# Nanobody design against a Thalassovita SCP domain-containing protein

The starting design is a 126-residue nanobody (VHH) that meets its target, an SCP domain-containing protein from Thalassovita, almost entirely through CDR3. All structures and binding outcomes here are computed predictions, not measurements.

Target sequence: MAAGTSVQSAITSLLNAERTKRGLGPLTPDAKLNSAAASHARDMDRRDYFAHQSPEGRTHVDRITAAGYCRASTAENLAKGYRTPERVIAGWMESAGHRKNMLNRKYTRFGISKVNGYWVMTLAGPCV

Starting nanobody: EVQLQASGGGLVQAGGSLRLSCAASGRTSSSLDMAWFRQAPGKEREFVTAISGSGGTTSYTDSVKGRFTISRDNAKNTVYLEMNSLKPEDTAVYYCATTFGFLGHIPRVALAYEYWGQGTQVTVSS

Folding the sequences together gives this model.
Amino acid sequence: MAAGTSVQSAITSLLNAERTKRGLGPLTPDAKLNSAAASHARDMDRRDYFAHQSPEGRTHVDRITAAGYCRASTAENLAKGYRTPERVIAGWMESAGHRKNMLNRKYTRFGISKVNGYWVMTLAGPCV
Amino acid sequence: EVQLQASGGGLVQAGGSLRLSCAASGRTSSSLDMAWFRQAPGKEREFVTAISGSGGTTSYTDSVKGRFTISRDNAKNTVYLEMNSLKPEDTAVYYCATTFGFLGHIPRVALAYEYWGQGTQVTVSS
């Protein structure tokens, strides 16, 4: 569906372009990280909130673990309302905390999902 | 689709005041974040100030803090910029801009904004 081929391809290209121009290795898309991202994007849309923690207090670490991803260092970037991958990447790159996650050397994989205007990117390092 | 109309510019002596307006129409939401940027001849567009859709959060570039005040009237879908103690360095075309995007904070870079007004000229004479 929409979070699939065209959104993921565009985000992968844009994210890795930002990393490559700074001498960083590319991040590889990961199905489990995509699933964690999708779970959160759907929940924020369904229950109309915008936060890293769900109303029950569940975090991105909880969601990534629930998706079956290995133990690793992780991070999450959120956005809503952006209509194109180009604009959401530009927005994240101009926000210091979000940029730090996208450009962190410790991450090697990422997930992305867009659900009804909610964007979630998950990032993870190697299994430990 | 959102249309923005900026107005209120003019010629003013240094130390003077102006009030700019930015009226939004089309597929609008009174909750959209709004920013003012400015562009002097030969320079890039630069961030001036922004206000959240709710009006509860504002942001200012350092050079205008204490002199400029942004506000909004959501019943009119209009954002205002009160400019006081104007300096020749404030001379520029002032643009309002908005976006549907949100990251938990108001963006301060032009690329993040989807819709732009035509601009209004502010000229501050010495």
């Amino acid at each position: 569906m929409a979070a699939g081929t065209s959104v993921q391809s565009a985000i992968t290209s844009l994210l890795n372009a930002e990393r490559t121009k700074r001498g960083l290795g590319p991040l590889t898309p990961d199905a489990k990280l995509n699933s964690a991202a999708a779970s959160h994007a759907r929940d924020m849309d369904r229950r109309d909130y915008f936060a890293h923690q769900s109303p029950e207090g569940r975090t991105h670490v909880d969601r990534i673990t629930a998706a079956g991803y290995c133990r690793a260092s992780t991070a999450e970037n959120l956005a809503k309302g952006y209509r194109t991958p180009e604009r959401v990447i530009a927005g994240w790159m101009e926000s210091a905390g979000h940029r730090k996650n996208m450009l962190n050397r410790k991450y090697t994989r990422f997930g992305i999902s867009k659900v009804n205007g909610y964007w979630v990117m998950t990032l993870a390092g190697p299994c430990v | 689709e959102v249309q923005l109309q900026a107005s209120g510019g003019g010629l003013v002596q240094a130390g003077g005041s102006l009030r700019l307006s930015c009226a939004a129409s089309g597929r609008t939401s009174s909750s959209l974040d709004m920013a003012w940027f400015r562009q002097a001849p030969g320079k890039e567009r630069e961030f001036v100030t922004a206000i959240s859709g709710s009006g509860g959060t504002t942001s200012y570039t350092d050079s205008v803090k204490g002199r400029f005040t942004i506000s909004r009237d959501n019943a009119k879908n209009t954002v205002y910029l009160e400019m006081n103690s104007l300096k020749p360095e404030d001379t520029a075309v002032y643009y309002c801009a908005t976006t549907f995007g949100f990251l938990g904070h108001i963006p301060r870079v032009a690329l993040a904004y989807e819709y732009w007004g035509q601009g209004t000229q502010v000229t501050v004479s010495s």

Numbering runs sequentially along each chain and follows no antibody scheme. Mutations are always in the binder.

Binder F100 rests on target G81, while F102 lies against target F50 and hydrogen-bonds, backbone to backbone, with target strand residue K80. Binder L103 sits among target A79, Y82 and G91, and H105 hydrogen-bonds to target S95. Further along CDR3, V109 and L111 lie on a target helix at E94 and A90, the backbones of L111 and Y113 bond to target R87, and Y115 bonds to target R83. In CDR1, R27 brings a like charge close to R83.

## Step 1: V109L

Variant V109L is predicted to be strongly affinity-lowering. Valine rests against target E94, but with the longer leucine the binder has no reliable placement. The contacts do not explain why so conservative a change costs so much, and the starting design stays.

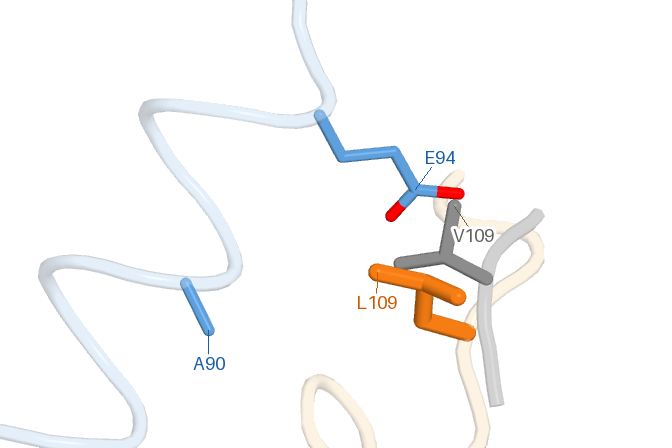
V109L beside target A90 and E94, with the old side chain gray, the new one orange and target residues blue. Only one of the repeated predictions is pictured each time, with dashes for its possible hydrogen bonds; a bond that most other predictions lack is treated as absent in the text.

## Step 2: F102Y + L103I

The F102Y + L103I substitution is predicted to be about neutral for affinity. Tyrosine keeps the contact with target F50 and the backbone bond to K80, and also leans on K80. Isoleucine keeps leucine's neighbors and adds target W92. The pair is probably tolerated because it preserves an aromatic ring and a branched hydrophobe, but it is not carried forward.

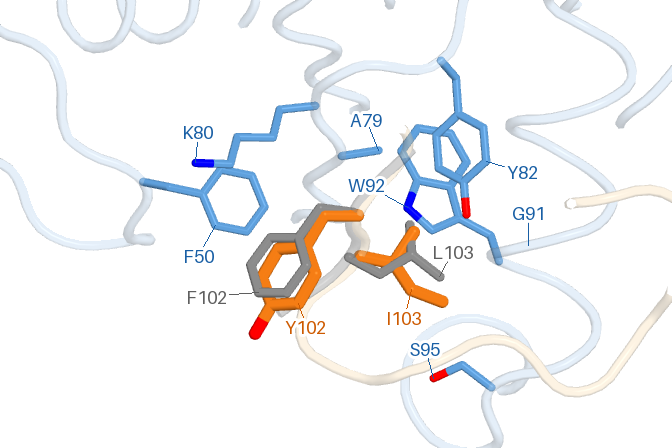
F102Y + L103I with target F50, A79, K80, Y82, G91 and W92.

## Step 3: A110P

The way I see it, A110P is a predicted loss for binding. Alanine has no steady target contact, yet the proline variant does not dock convincingly. Proline restricts the backbone and may disturb the neighboring binder residues that lie on the helix. The starting design stays.

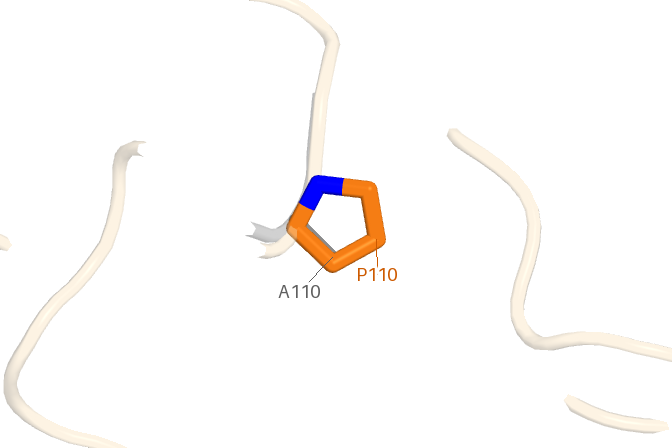
A110P laid onto the earlier design's pose, with no target residue close enough to draw.

## Step 4: V109L + A112V

The binder with V109L + A112V is expected to bind more tightly than the starting design. Alanine 112 only grazes target Y82 and R87, whereas valine settles against Y82 and A90. L109 keeps the contact with target E94, and the backbones of L109 and binder R108 now hydrogen-bond to it.

Comparison with step 1 shows that A112V makes the difference when leucine is present, perhaps by filling a gap and steadying the loop. Whether leucine itself helps is unknown. The pair becomes the best design so far.

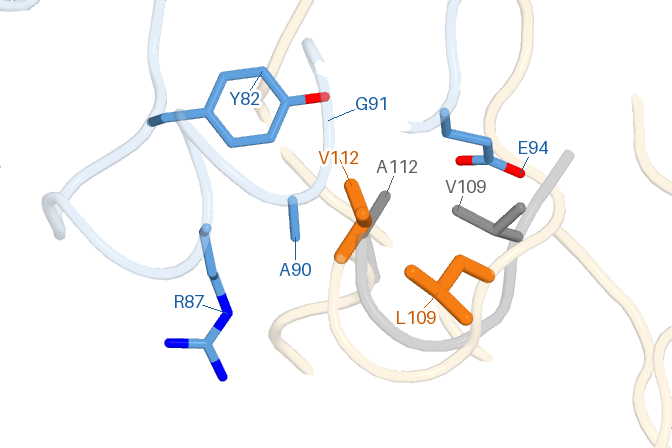
V109L + A112V with target Y82, R87, A90, G91 and E94.

## Step 5: H105Y

Variant H105Y is predicted to lower affinity sharply. Both side chains lie against target E94 and S95, and tyrosine even adds a hydrogen bond to the backbone of G91. The contacts do not account for the drop, though the larger ring may fit less well. Histidine stays.

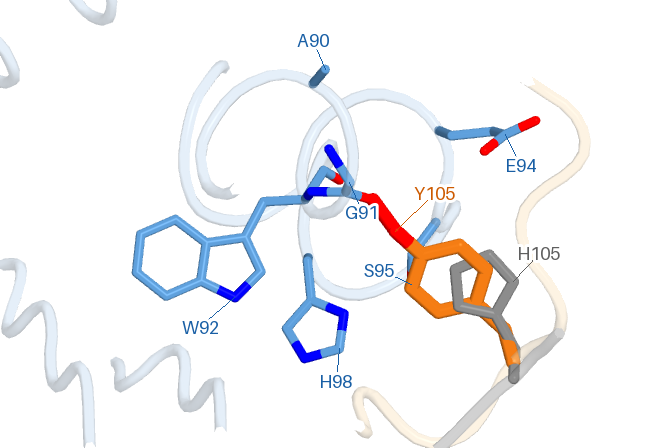
H105Y with target G91, W92, E94, S95 and H98.

## Step 6: T99S + Y115D

The T99S + Y115D substitution greatly reduces predicted affinity. In the best design so far, T99 only brushes target Y82, and Y115 only brushes R83. Aspartate might seem a natural partner for that arginine, but the variant finds no dependable binding position. Either mutation could be responsible, and neither is kept.

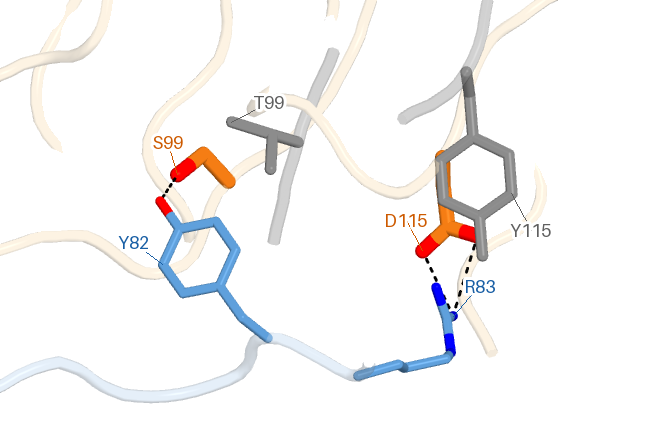
T99S + Y115D with target Y82 and R83.

## Step 7: Y113G

I read Y113G as a large predicted loss for binding. Tyrosine makes only slight contact with target R87, yet with glycine the complex becomes uncertain. The ring may support CDR3 from within, or glycine may leave the loop too flexible. Tyrosine stays.

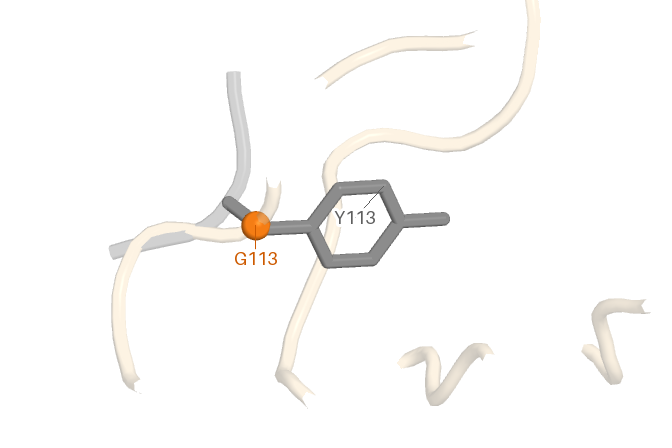
Y113G laid onto the earlier design's pose, with no target residue near enough to show.

## Step 8: G101V + Y115R

The binder with G101V + Y115R is expected to bind far more weakly than the best design so far. G101 skims target K80, G81 and Y82, where valine may not fit, and arginine at 115 would put a positive charge near target R83. Either could explain why no credible complex forms. Both are dropped.

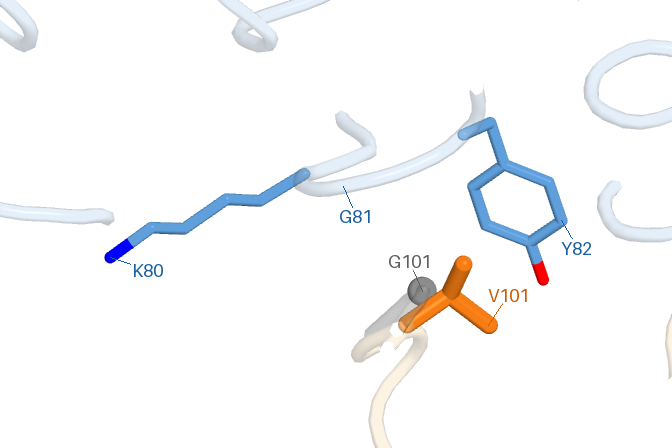
G101V with target K80, G81 and Y82.

## Step 9: L109M + E114R

Variant L109M + E114R is predicted to be strongly affinity-lowering. L109 sits on target E94, while binder E114 lies against target R83 and R87 and forms a salt bridge with R83. The variant has no trustworthy placement. Reversing a charge beside these arginines is the likelier cause, although methionine cannot be cleared. The pair is discarded.

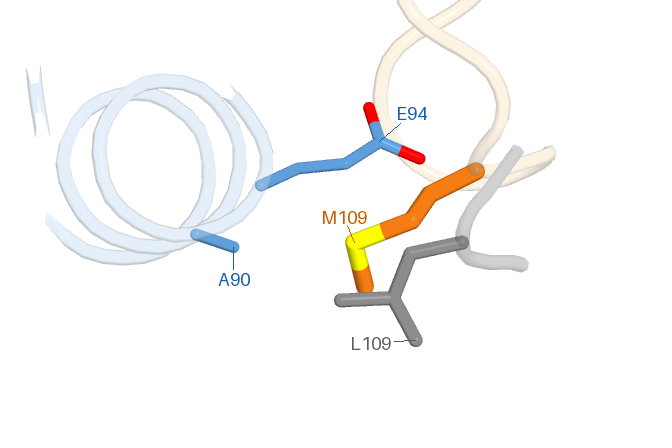
L109M with target A90 and E94.

## Step 10: L103K + Y115W

The L103K + Y115W substitution sharply reduces predicted affinity and leaves the docking unresolved. Lysine brings a charge to leucine's largely nonpolar site among target A79, Y82 and G91, which is probably costly. Tryptophan also adds bulk near target R83, so the blame cannot be assigned. Neither is kept.

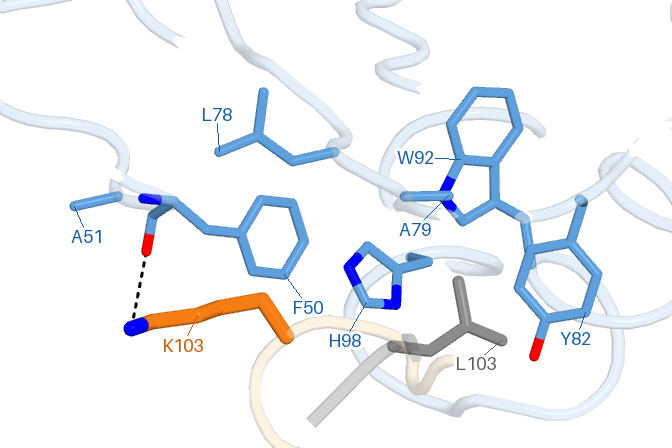
L103K with target F50, L78, A79, Y82, W92 and H98.

## Step 11: E114S

The way I see it, E114S is a major predicted loss for binding. Serine is too short and lacks the charge to replace glutamate's salt bridge with target R83, and the binder no longer settles reliably. This single mutation supports the reading of step 9: the acid facing R83 and R87 appears to matter. Glutamate stays.

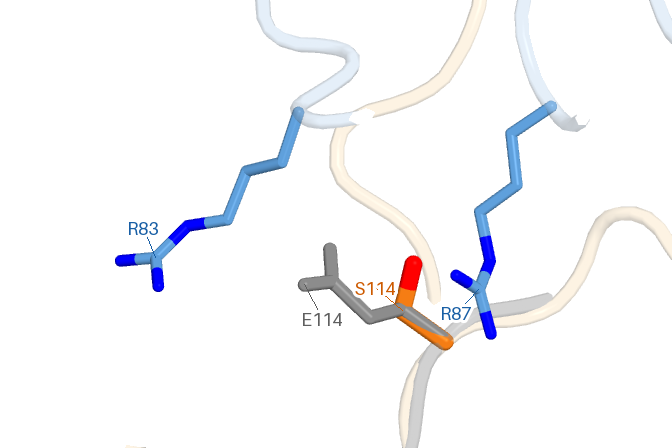
E114S laid onto the earlier design's pose, with target R83 and R87.

## Step 12: L103D + L109A

The binder with L103D + L109A is expected to bind much more weakly than the best design so far. Aspartate puts a charge where leucine meets target A79, Y82 and G91, while alanine removes most of the side chain lying on target E94. No convincing complex results. This fits a need for a hydrophobe at 103 without isolating it, and both mutations are dropped.

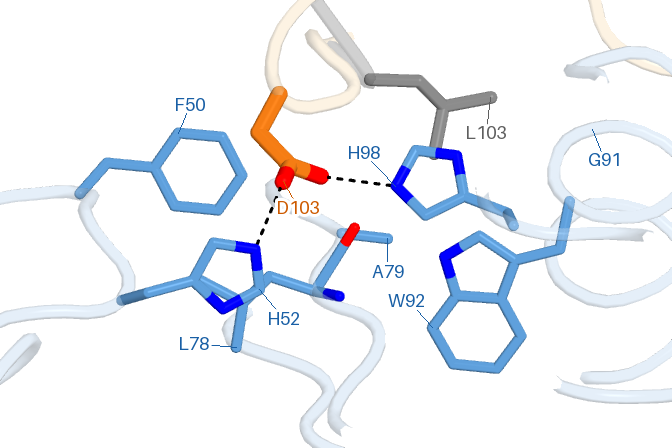
L103D with target F50, L78, A79, G91, W92 and H98.

## Step 13: F100E

Variant F100E is predicted to be affinity-enhancing. Glutamate, like the phenylalanine before it, only grazes target K80 and G81. The new contacts appear nearby, where binder F102 now leans on target K80 and L103 reaches target H98. An acid may suit the positive surroundings of K80 and R83, though it forms no salt bridge at this stage. F100E joins the best design so far.

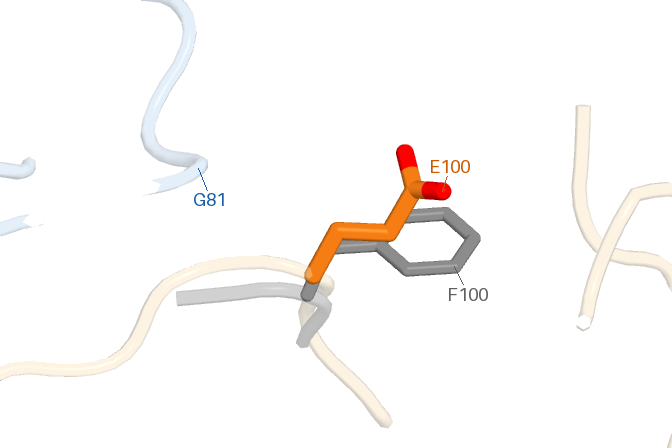
F100E with target G81.

## Step 14: F102M

The F102M substitution greatly reduces predicted affinity. Methionine keeps the contacts with target F50 and K80, including the backbone bond, but binder L103 loses touch with target H98. That small change hardly explains the drop. Since tyrosine is tolerated in step 2, a flat, rigid ring against F50 may be what counts. Phenylalanine stays.

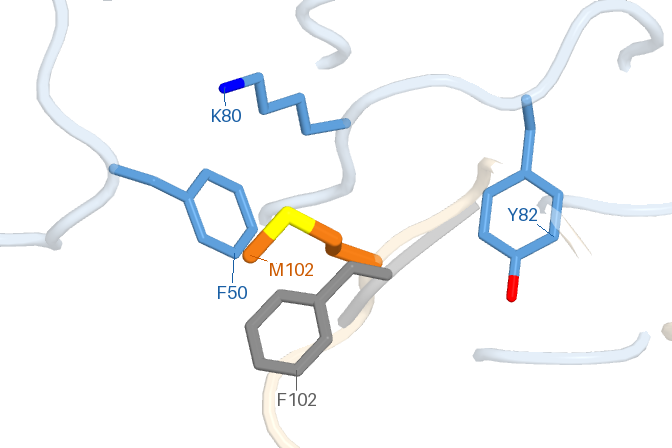
F102M with target F50, K80 and Y82.

## Step 15: L111F

I read L111F as a predicted gain for binding. Leucine touches target A90 and bonds to R87 through its backbone. Phenylalanine keeps both interactions and also spreads over target E86 and R87, probably because its broad ring covers the nonpolar stems of those helix side chains. It is carried forward.

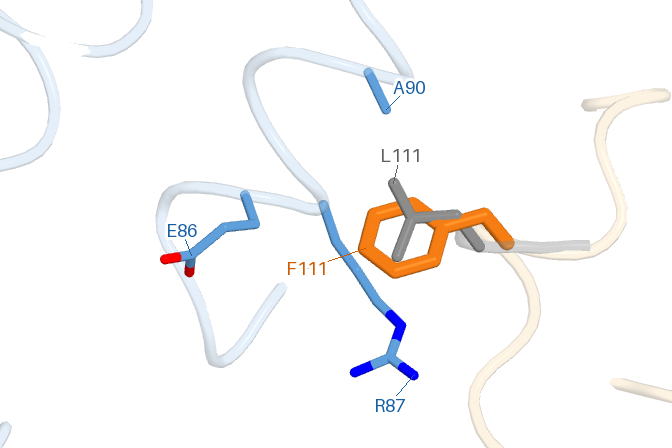
L111F with target E86, R87 and A90.

## Step 16: P107H + V112I

The binder with P107H + V112I is expected to bind more tightly than the best design so far. Proline only brushes target Y82 and E94, whereas histidine hydrogen-bonds to both and rests against G91 and E94. Binder H105 also gains contact with E94 and a bond to its backbone. Isoleucine keeps target A90 but gives up Y82. The new polar contacts are a plausible cause, but neither mutation is tested alone. Both are kept.

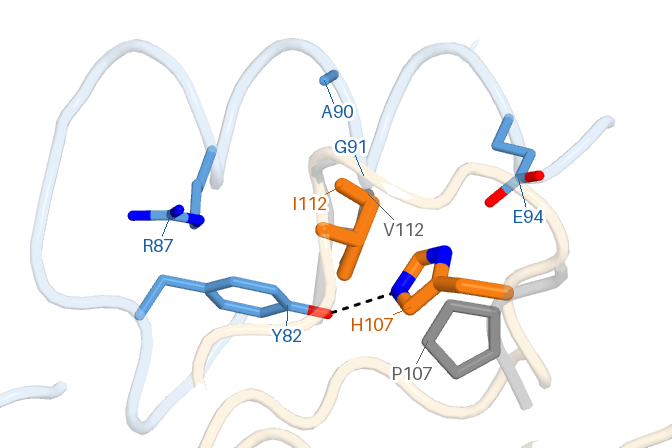
P107H + V112I with target Y82, R87, A90, G91 and E94.

## The final design

The best design overall carries F100E + P107H + V109L + L111F + A112I. Its predicted binding is far better than the start's, and its interface is modelled with confidence. Binder E100 now forms a salt bridge with target R83, alongside E114.

Final nanobody: EVQLQASGGGLVQAGGSLRLSCAASGRTSSSLDMAWFRQAPGKEREFVTAISGSGGTTSYTDSVKGRFTISRDNAKNTVYLEMNSLKPEDTAVYYCATTEGFLGHIHRLAFIYEYWGQGTQVTVSS

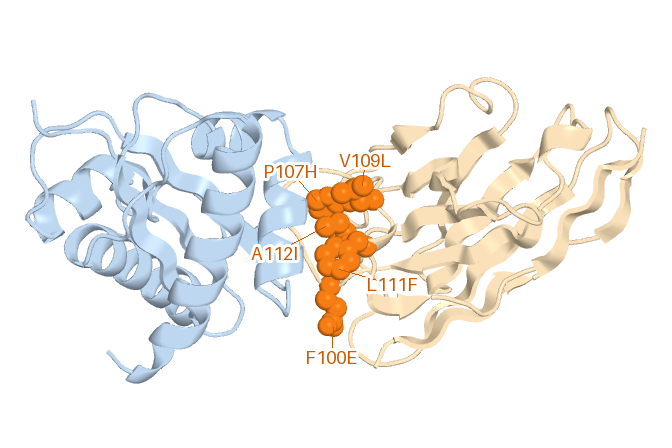
The final complex, with the target pale blue, the binder pale orange and side chains that differ from the start as orange spheres.

## What this target wants from a binder

Near the target's strand, the predictions favor an aromatic ring at binder 102, against target F50 and with its backbone bonded to K80. Beside it, they favor a branched hydrophobe at 103, among target A79, Y82, G91, W92 and H98. Around target R83, they favor glutamate at both 100 and 114.

Along the helix, the preferred arrangement has phenylalanine at 111 over target E86, R87 and A90, and valine or isoleucine at 112 against A90. Histidines at 105 and 107 and the backbone at 108 and 109 hydrogen-bond to target E94. Leucine at 109 fares well only with the larger residue at 112.

The predictions argue against removing the acid at 114, and against methionine at 102, tyrosine at 105, proline at 110 and glycine at 113. Charges at 103 and replacements of T99, G101 or Y115 also look risky, though that evidence comes only from paired mutations. Light contact with the target does not make a CDR3 position safe to change.